# Designing a nanobody against a DUF722 protein from Lactococcus lactis

How can a nanobody's loops cover a helical surface where oily side chains lie beside charged and polar ones? Burying nonpolar surface is favorable, but any polar group buried with it gives up water and needs a new partner. That is the problem posed by this site on a DUF722 domain-containing protein from Lactococcus lactis.

Target sequence: MSDKTDKLIEEYISGILDIKIKYRERELSLEGNNLSKDTILQMLKIRKDLFDDLMNMIKGQPIERIIISRFLYHLTWLEVGERLCLEESTARKKYYQFKKIVNEIFKKI

Starting nanobody: EVQLVESGGGLVQAGESLRLSCAASGSDFIPLSMGWYRQPPGKQREGVAAIRLFGTANYAESVKGRFAISKANAKNTVYLQMNSLRPEDTAVYYCKVRVQTEDYWGQGTQVTVSS

Here is the predicted structure of the unmutated complex.
Amino acid sequence: MSDKTDKLIEEYISGILDIKIKYRERELSLEGNNLSKDTILQMLKIRKDLFDDLMNMIKGQPIERIIISRFLYHLTWLEVGERLCLEESTARKKYYQFKKIVNEIFKKI
Amino acid sequence: EVQLVESGGGLVQAGESLRLSCAASGSDFIPLSMGWYRQPPGKQREGVAAIRLFGTANYAESVKGRFAISKANAKNTVYLQMNSLRPEDTAVYYCKVRVQTEDYWGQGTQVTVSS
């Protein structure tokens, strides 16, 4: 990632975060460990819940399509702009604003 | 530490409305979830409604359509608008706030609905 925040967003959008949660749950179950007490699993679930909530807030807004195009379909910024009928600079600016929100919240948790 | 101040409880007639408030205060914290639980007389505490940091809300089936949860982020305050109250809504209502993995609870406020 250009930074950690890009990676966090990509992990969520691509489904990797869901896989990490499922893998950790299986690992703990095979070891007989208490899932509710595992710090790693709890932080992964907090990340998932925060992203689910945030994506619900932006549902139907242009930023939703920008994020999906960028991180699920791996479009370049030029291609995002073309697909969504936005100037590339506008798409980048909307993403930067979203990224600031993610960065500020995840720093505090 | 997070401190919770609940208000808005009382005695009302069936069919009337009440609005509960819960103000969370403390040094620089982010409430991941804020919500309301209730404990009816002689029963276990049950969830009523919760609202997440970015506004996703959920409700117990028994209150859907009658209760509405909302919040004022600038005030770290959550509200529960309770409409069309019924005698079975009588309970002590507790505010709950989640900060990271820790839950903080209010002292409870009595809501009594007479027929």
């Amino acid at each position: 990632m250009s930074d950690k925040t890009d990676k966090l967003i990509e992990e969520y959008i691509s489904g990797i975060l869901d896989i990490k949660i499922k893998y950790r749950e299986r690992e703990l179950s095979l070891e007989g460990n208490n899932l509710s007490k595992d710090t790693i699993l709890q932080m992964l679930k907090i990340r998932k819940d925060l992203f689910d909530d945030l994506m619900n807030m932006i549902k139907g807004q242009p930023i939703e399509r920008i994020i999906i195009s960028r991180f699920l379909y791996h479009l370049t910024w030029l291609e995002v702009g073309e697909r969504l009928c936005l100037e590339e600079s506008t798409a980048r600016k909307k993403y930067y604003q979203f990224k600031k929100i993610v960065n500020e919240i995840f720093k505090k948790i | 530490e997070v401190q919770l101040v609940e208000s808005g409880g009382g005695l009302v007639q069936a069919g009337e409305s009440l609005r509960l408030s819960c103000a969370a205060s403390g040094s620089d914290f982010i409430p991941l979830s804020m919500g309301w639980y209730r404990q009816p007389p002689g029963k276990q505490r049950e969830g009523v409604a919760a609202i997440r940091l970015f506004g996703t809300a959920n409700y117990a089936e028994s209150v859907k359509g009658r209760f509405a949860i909302s919040k004022a982020n600038a005030k770290n305050t959550v509200y529960l608008q309770m409409n069309s109250l019924r005698p079975e809504d009588t309970a002590v209502y507790y505010c709950k706030v989640r900060v990271q993995t820790e839950d903080y609870w209010g002292q409870g406020t009595q809501v009594t609905v007479s027929s």

The structures and binding outcomes here are all computed, with no affinity measurements behind them. Numbering runs sequentially along each chain rather than following an antibody scheme.

At the start, the binder's CDR1 meets target L50 and K108, where binder D28 forms a salt bridge, while CDR2 gathers around target D53. A script picks the mutations, and each round is compared with the reference, the best design so far.

## Round 1: L53->D

Binder L53, in CDR2, rests against target I105 and hydrogen-bonds through its backbone to target D53. What happens with an aspartate here?

The mutation is predicted to be strongly deleterious, and no reliable binding arrangement emerges. It probably costs a nonpolar contact while bringing negative charge close to the target's own aspartate.

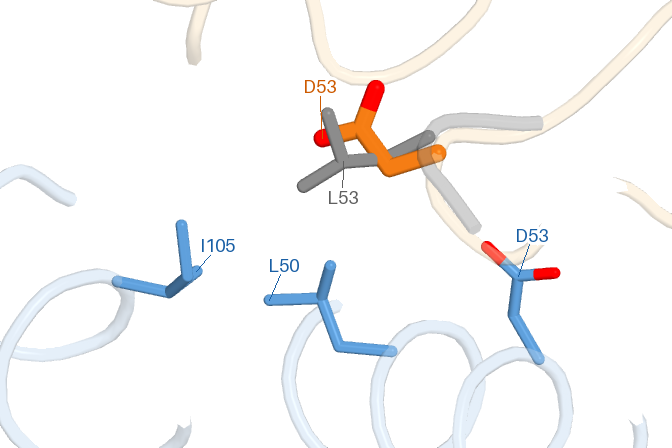
L53->D laid onto the earlier pose near target L50, D53 and I105, with the old side chain gray, the new one orange and target residues blue. Throughout, dashed lines are the polar contacts of just the one model drawn; the description keeps to bonds found in a majority of the models.

## Round 2: R52->V

Binder R52, also in CDR2, lies against target D53. How does a small, branched hydrocarbon fare in its place?

Valine is predicted to be severely damaging, leaving the complex without a trustworthy model. It lacks both reach and positive charge, either of which may matter beside an acidic residue.

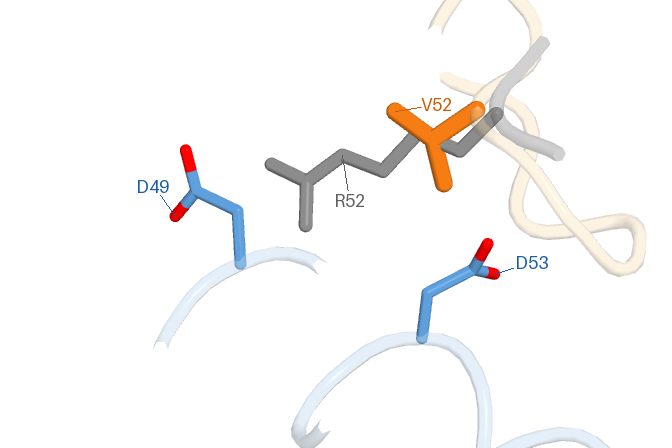
R52->V laid onto the earlier pose near target D49 and D53.

## Round 3: R52->H

What if histidine takes over from binder R52 alongside target D53?

The predicted effect is highly deleterious, and the binder's placement becomes uncertain. Histidine is polar, but it is shorter than arginine and mostly uncharged at neutral pH, so it may complement the acid poorly.

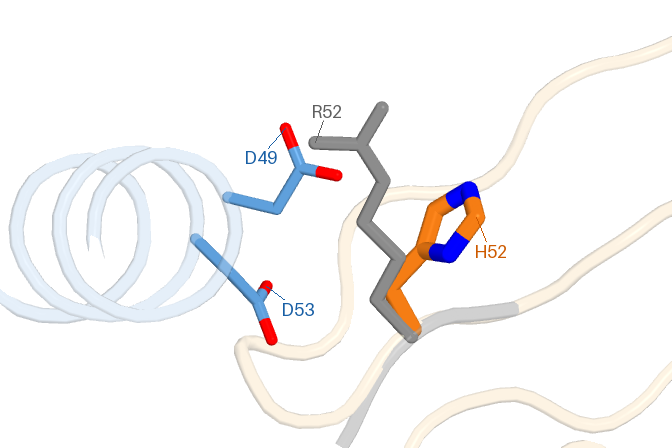
R52->H laid onto the earlier pose near target D49 and D53.

## Round 4: R52->T

Threonine offers a hydroxyl where binder R52 meets target D53. How does that compare?

It is predicted to be very damaging, with no dependable pose. The ability to hydrogen-bond seems insufficient in a short, neutral side chain.

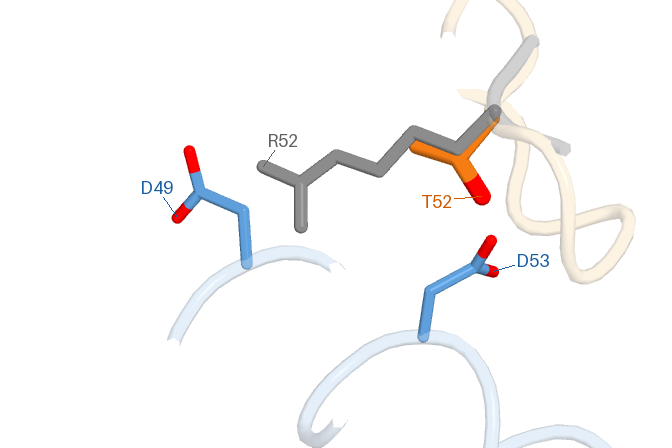
R52->T laid onto the earlier pose near target D49 and D53.

## Round 5: F54->L

Binder F54, in CDR2, contacts target D53, L54, M57, I101 and I105, and its backbone hydrogen-bonds to that aspartate. What does leucine do here?

Prediction makes this strongly deleterious, and no clear binding mode remains. Leucine is nonpolar too, but probably cannot fill the space that the broad ring occupies. The starting design is still the reference.

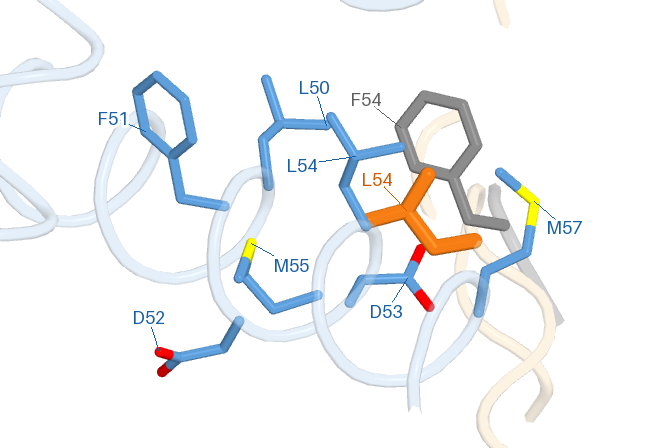
F54->L laid onto the earlier pose near target L50, D53, L54 and M57.

## Round 6: F29->R

Binder F29, in CDR1, makes no consistent contact with the target. What follows from putting arginine there?

The mutation is predicted to be highly beneficial and enters the reference. R29 touches target I109, the last residue of the chain, and hydrogen-bonds to its backbone. Binder I30 gains a backbone-to-backbone hydrogen bond with target K108, and binder L32 reaches I109, although binder F54 loses target I101. The long polar side chain appears to fasten CDR1 to the target's end.

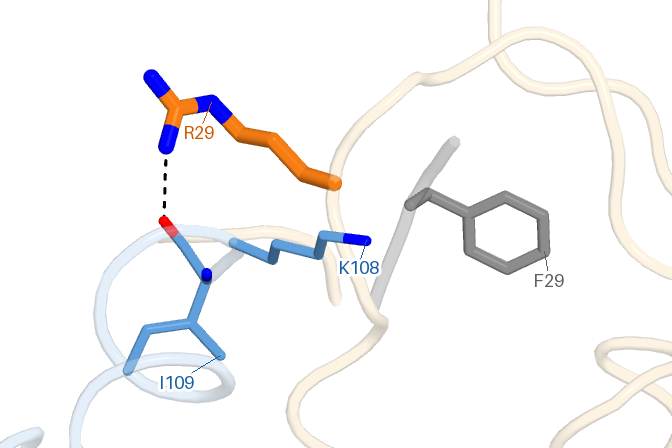
F29->R beside target K108 and I109.

## Round 7: R29->G

Binder R29 now touches and hydrogen-bonds to target I109. What if glycine removes the side chain?

A strongly damaging effect is predicted. Position 29 disengages, and the previous round's other changes reverse: binder I30 loses its bond to target K108, L32 leaves I109, and F54 regains target I101. This suggests that arginine itself supplies the benefit, rather than the removal of phenylalanine.

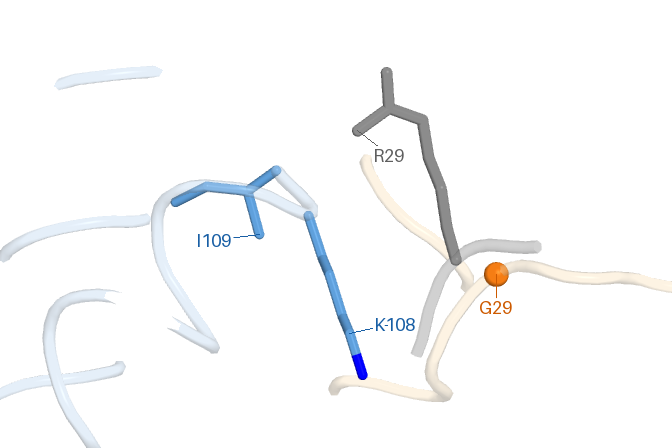
R29->G beside target K108 and I109.

## Round 8: A57->K and T101->L

Binder A57, in CDR2, has no lasting target contact, and binder T101, in CDR3, only grazes target Q42 and I46. How do lysine and leucine fare together?

The pair is predicted to be advantageous, and both are carried forward. Binder L101 settles against target I46, while K57 stays clear of the target. Added nonpolar contact is a plausible explanation, but neither mutation is tested alone.

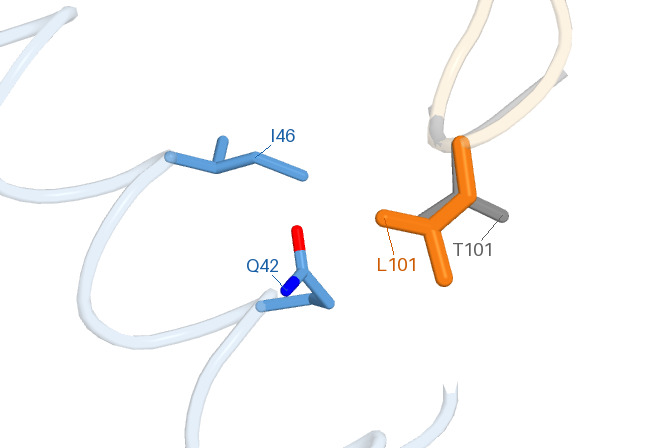
T101->L beside target Q42 and I46.

## Round 9: Q100->G

Binder Q100, in CDR3, brushes target I46 and I109. What does glycine change?

It is predicted to be severely deleterious. G100 still skims I46, but binder L53 and F54 lose their backbone bonds to target D53, and R29 no longer lies against I109. New contacts with target L50 and a salt bridge from binder R52 to D53 do not compensate. Glutamine's slight contacts hardly explain this, so a more flexible CDR3 may be shifting the whole binder.

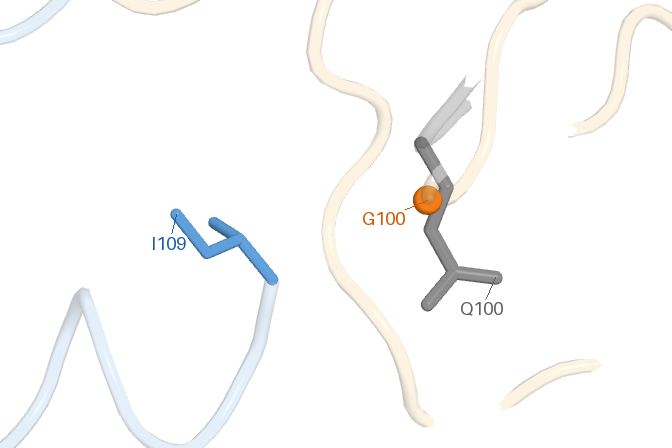
Q100->G beside target I109.

## Round 10: L53->F

Binder L53 touches target I105 and bonds through its backbone to target D53. How does an aromatic ring do here?

Phenylalanine is predicted to be beneficial and joins the reference. It keeps both interactions, while binder I30 gains target L50, I105 and I109. Binder R29 and L32 give up their close fit against I109, though R29 keeps its hydrogen bond. The larger ring may help organize a nonpolar cluster shared by CDR1 and CDR2.

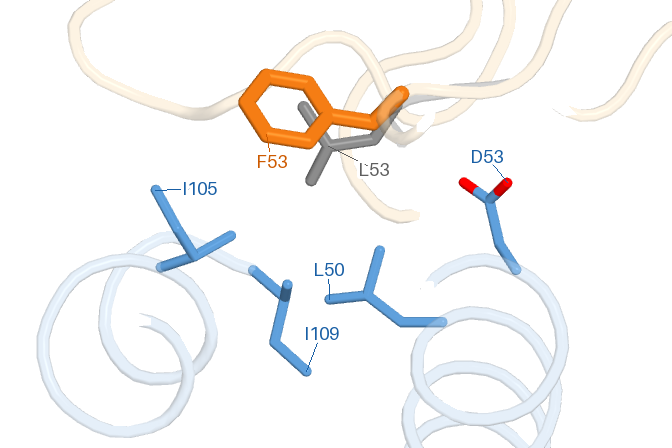
L53->F among target L50, D53, I105 and I109.

## Round 11: L101->I

Binder L101 now lies against target Q42 and I46. What happens with its isomer, isoleucine?

The swap is predicted to be very damaging. The new side chain keeps Q42 but loses I46. Binder I30 leaves target I105 and F53 loses its backbone bond to target D53, while L32 gains L50 and R52 trades close contact with D53 for a salt bridge. Branching nearer the backbone probably spoils the fit.

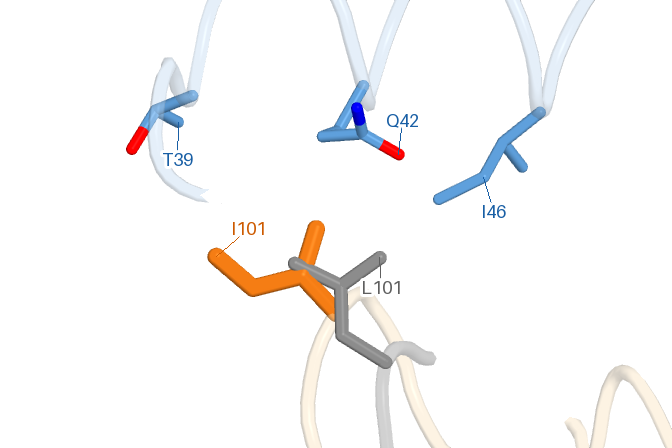
L101->I near target T39, Q42 and I46.

## Round 12: L32->M and R52->Q

Binder L32, in CDR1, now contacts target I46, while binder R52 touches target D53 and hydrogen-bonds to the backbone of D49. How do methionine and glutamine compare?

Together they are predicted to be strongly deleterious, and no credible pose is found. Losing the charge at 52 fits the earlier results there, but methionine may share the blame.

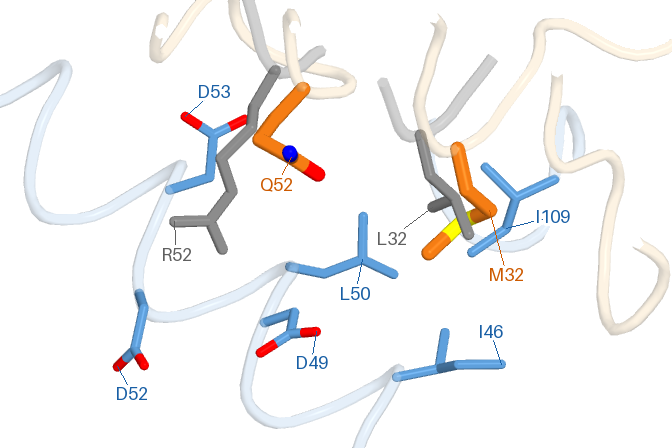
L32->M and R52->Q near target I46, D49, L50 and D53.

## Round 13: R29->N and L32->I

Binder R29 bonds to the backbone of target I109, and binder L32 touches target I46. What do asparagine and isoleucine bring?

This combination is predicted to be damaging. N29 touches target K108 and bonds to its backbone instead, I32 keeps I46, and binder L101 gains target M43. The shorter asparagine may be a poorer anchor, though its effect cannot be separated from isoleucine's.

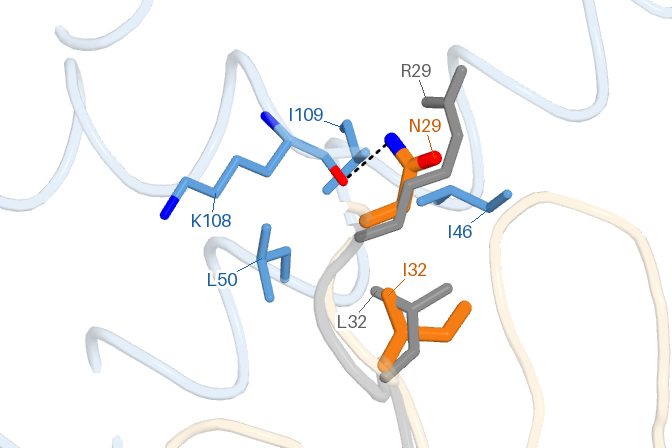
R29->N and L32->I near target I46, L50, K108 and I109.

## Round 14: R52->K

Binder R52 sits against target D53 and bonds to the backbone of target D49. What does lysine do in its place?

The predicted effect is advantageous, so K52 enters the reference. It keeps the D53 contact but drops the D49 bond, and the contacts alone do not explain the gain. Like arginine, and unlike the other replacements here, lysine is long and positive, which probably suits this acidic patch.

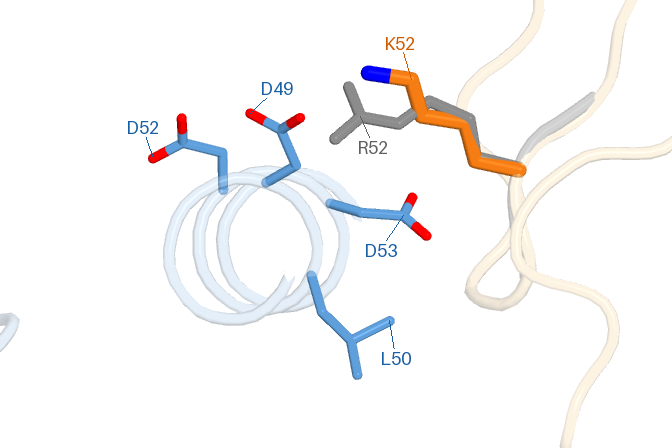
R52->K near target D49, L50, D52 and D53.

## Round 15: I30->G and F54->I

Binder I30 contacts target L50, I105, K108 and I109. Binder F54 covers target L50, D53, L54, M57, I101 and I105. What follows from glycine and isoleucine at these positions?

The pair is predicted to be highly deleterious. G30 retains only its backbone bond to K108, and the isoleucine misses target L50 and I101. Binder residues 53 to 55 lose their backbone bonds to target D53, and K52 leaves it for a salt bridge with D49. Binder R29 and L32 settle against I109 again. Lost nonpolar bulk is the likely cause, though each mutation's share is unknown.

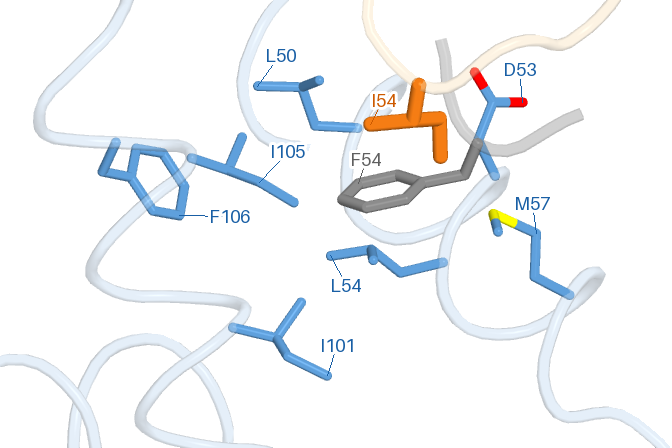
F54->I among target L50, D53, L54, M57, I101 and I105.

## Round 16: R29->F

Binder R29 hydrogen-bonds to the backbone of target I109. How does the original phenylalanine fare in the present design?

The reversion is predicted to be deleterious. F29 finds no stable contact, and binder I30 loses both target L50 and its backbone bond to K108. Arginine's hydrogen bond seems to help hold its neighbor in place.

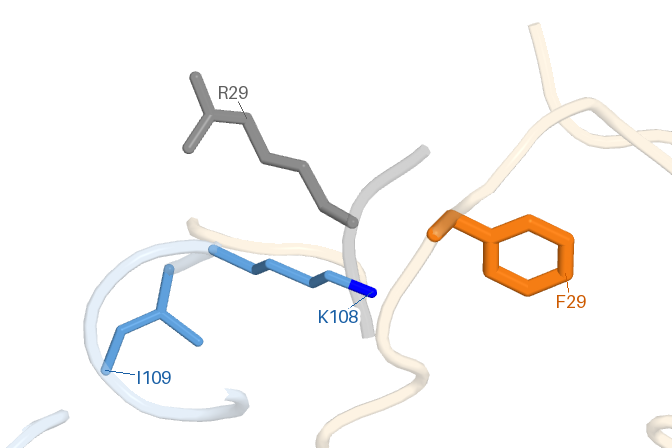
R29->F beside target K108 and I109.

## Round 17: F54->V

Binder F54 spans the nonpolar patch around target L54, M57 and I105. What happens with valine?

It is predicted to be severely damaging, and the binder cannot be placed reliably. Smaller even than leucine, valine probably leaves much of the patch uncovered.

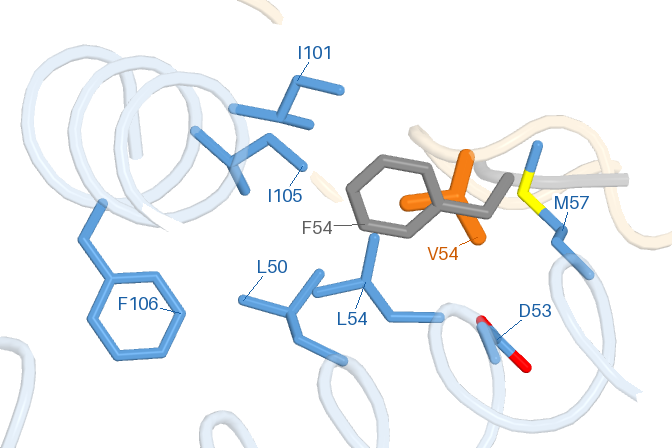
F54->V among target L50, D53, L54, M57, I101 and I105.

## Round 18: F53->S

Binder F53 rests against target I105, with its backbone bonded to target D53. What does serine do here?

A strongly deleterious change is predicted. The backbone bond survives, but the I105 contact goes, and binder I30 loses L50 and I105. Binder R29 and L32 close up on target I109, and L32 also gains L50, without making up the loss. The position evidently needs nonpolar bulk.

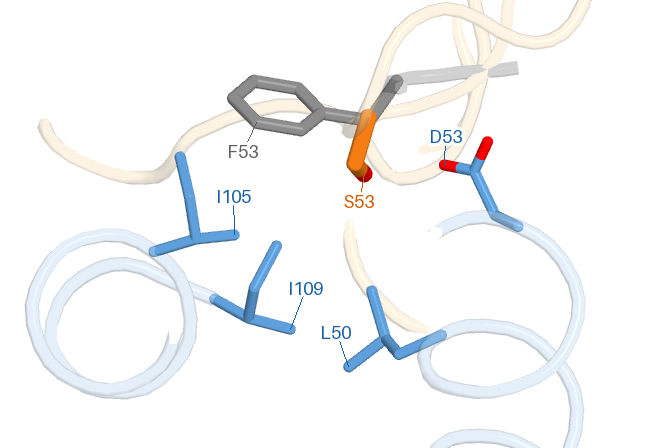
F53->S among target L50, D53, I105 and I109.

## Round 19: L32->N and T56->P

Binder L32 touches target I46. Binder T56, in CDR2, hydrogen-bonds to target D53 and N56, including a backbone bond to D53. How do asparagine and proline fare?

They are predicted to be very damaging, and yield no convincing complex. Asparagine puts a polar group at a nonpolar contact, and proline has neither a hydroxyl nor a backbone NH to donate. Either could be responsible.

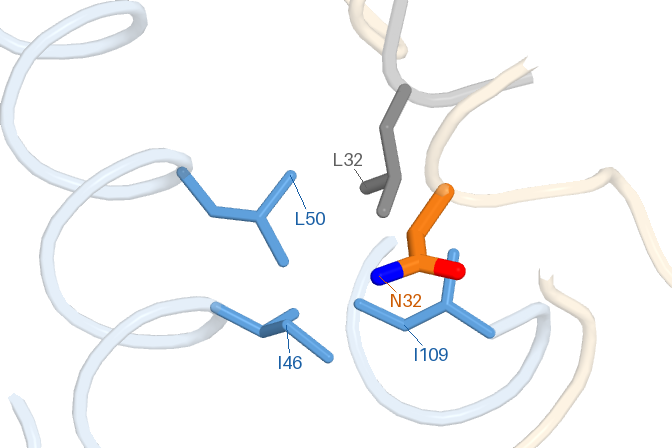
L32->N near target I46, L50 and I109.

## What this target wants

The best design is the reference from round 14, carrying F29->R, R52->K, L53->F, A57->K and T101->L. It is predicted to bind far better than the start, and its interface is modelled with confidence.

Final nanobody: EVQLVESGGGLVQAGESLRLSCAASGSDRIPLSMGWYRQPPGKQREGVAAIKFFGTKNYAESVKGRFAISKANAKNTVYLQMNSLRPEDTAVYYCKVRVQLEDYWGQGTQVTVSS

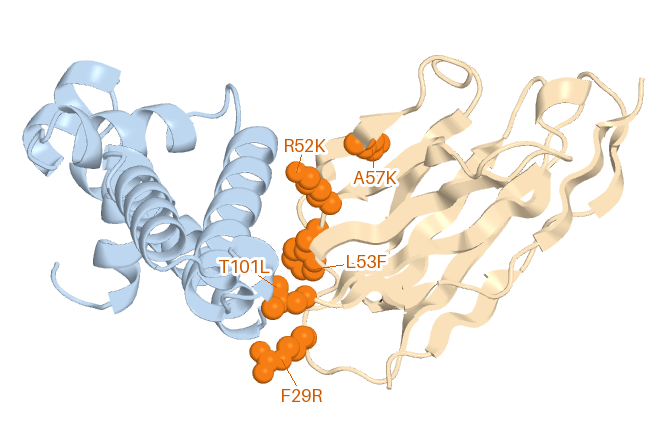
The final complex, with the target pale blue, the binder pale orange and side chains that differ from the start as orange spheres.

The predictions favor a bulky nonpolar core, with binder F54 over target L50, L54, M57, I101 and I105, flanked by binder F53 and I30. Target D53 is the polar hub, accepting backbone hydrogen bonds from binder residues 53 to 56, with T56 also bonding to target N56. Beside it, binder position 52 does best with a long positive side chain, lysine ahead of arginine.

At the edges, the predictions favor binder R29 reaching the backbone of target I109, and leucines at 32 and 101 against target I46, although position 32 is never varied alone. They argue against smaller side chains at 54, small polar or acidic ones at 53, neutral ones at 52, glycine at 29 or 100, and isoleucine at 101.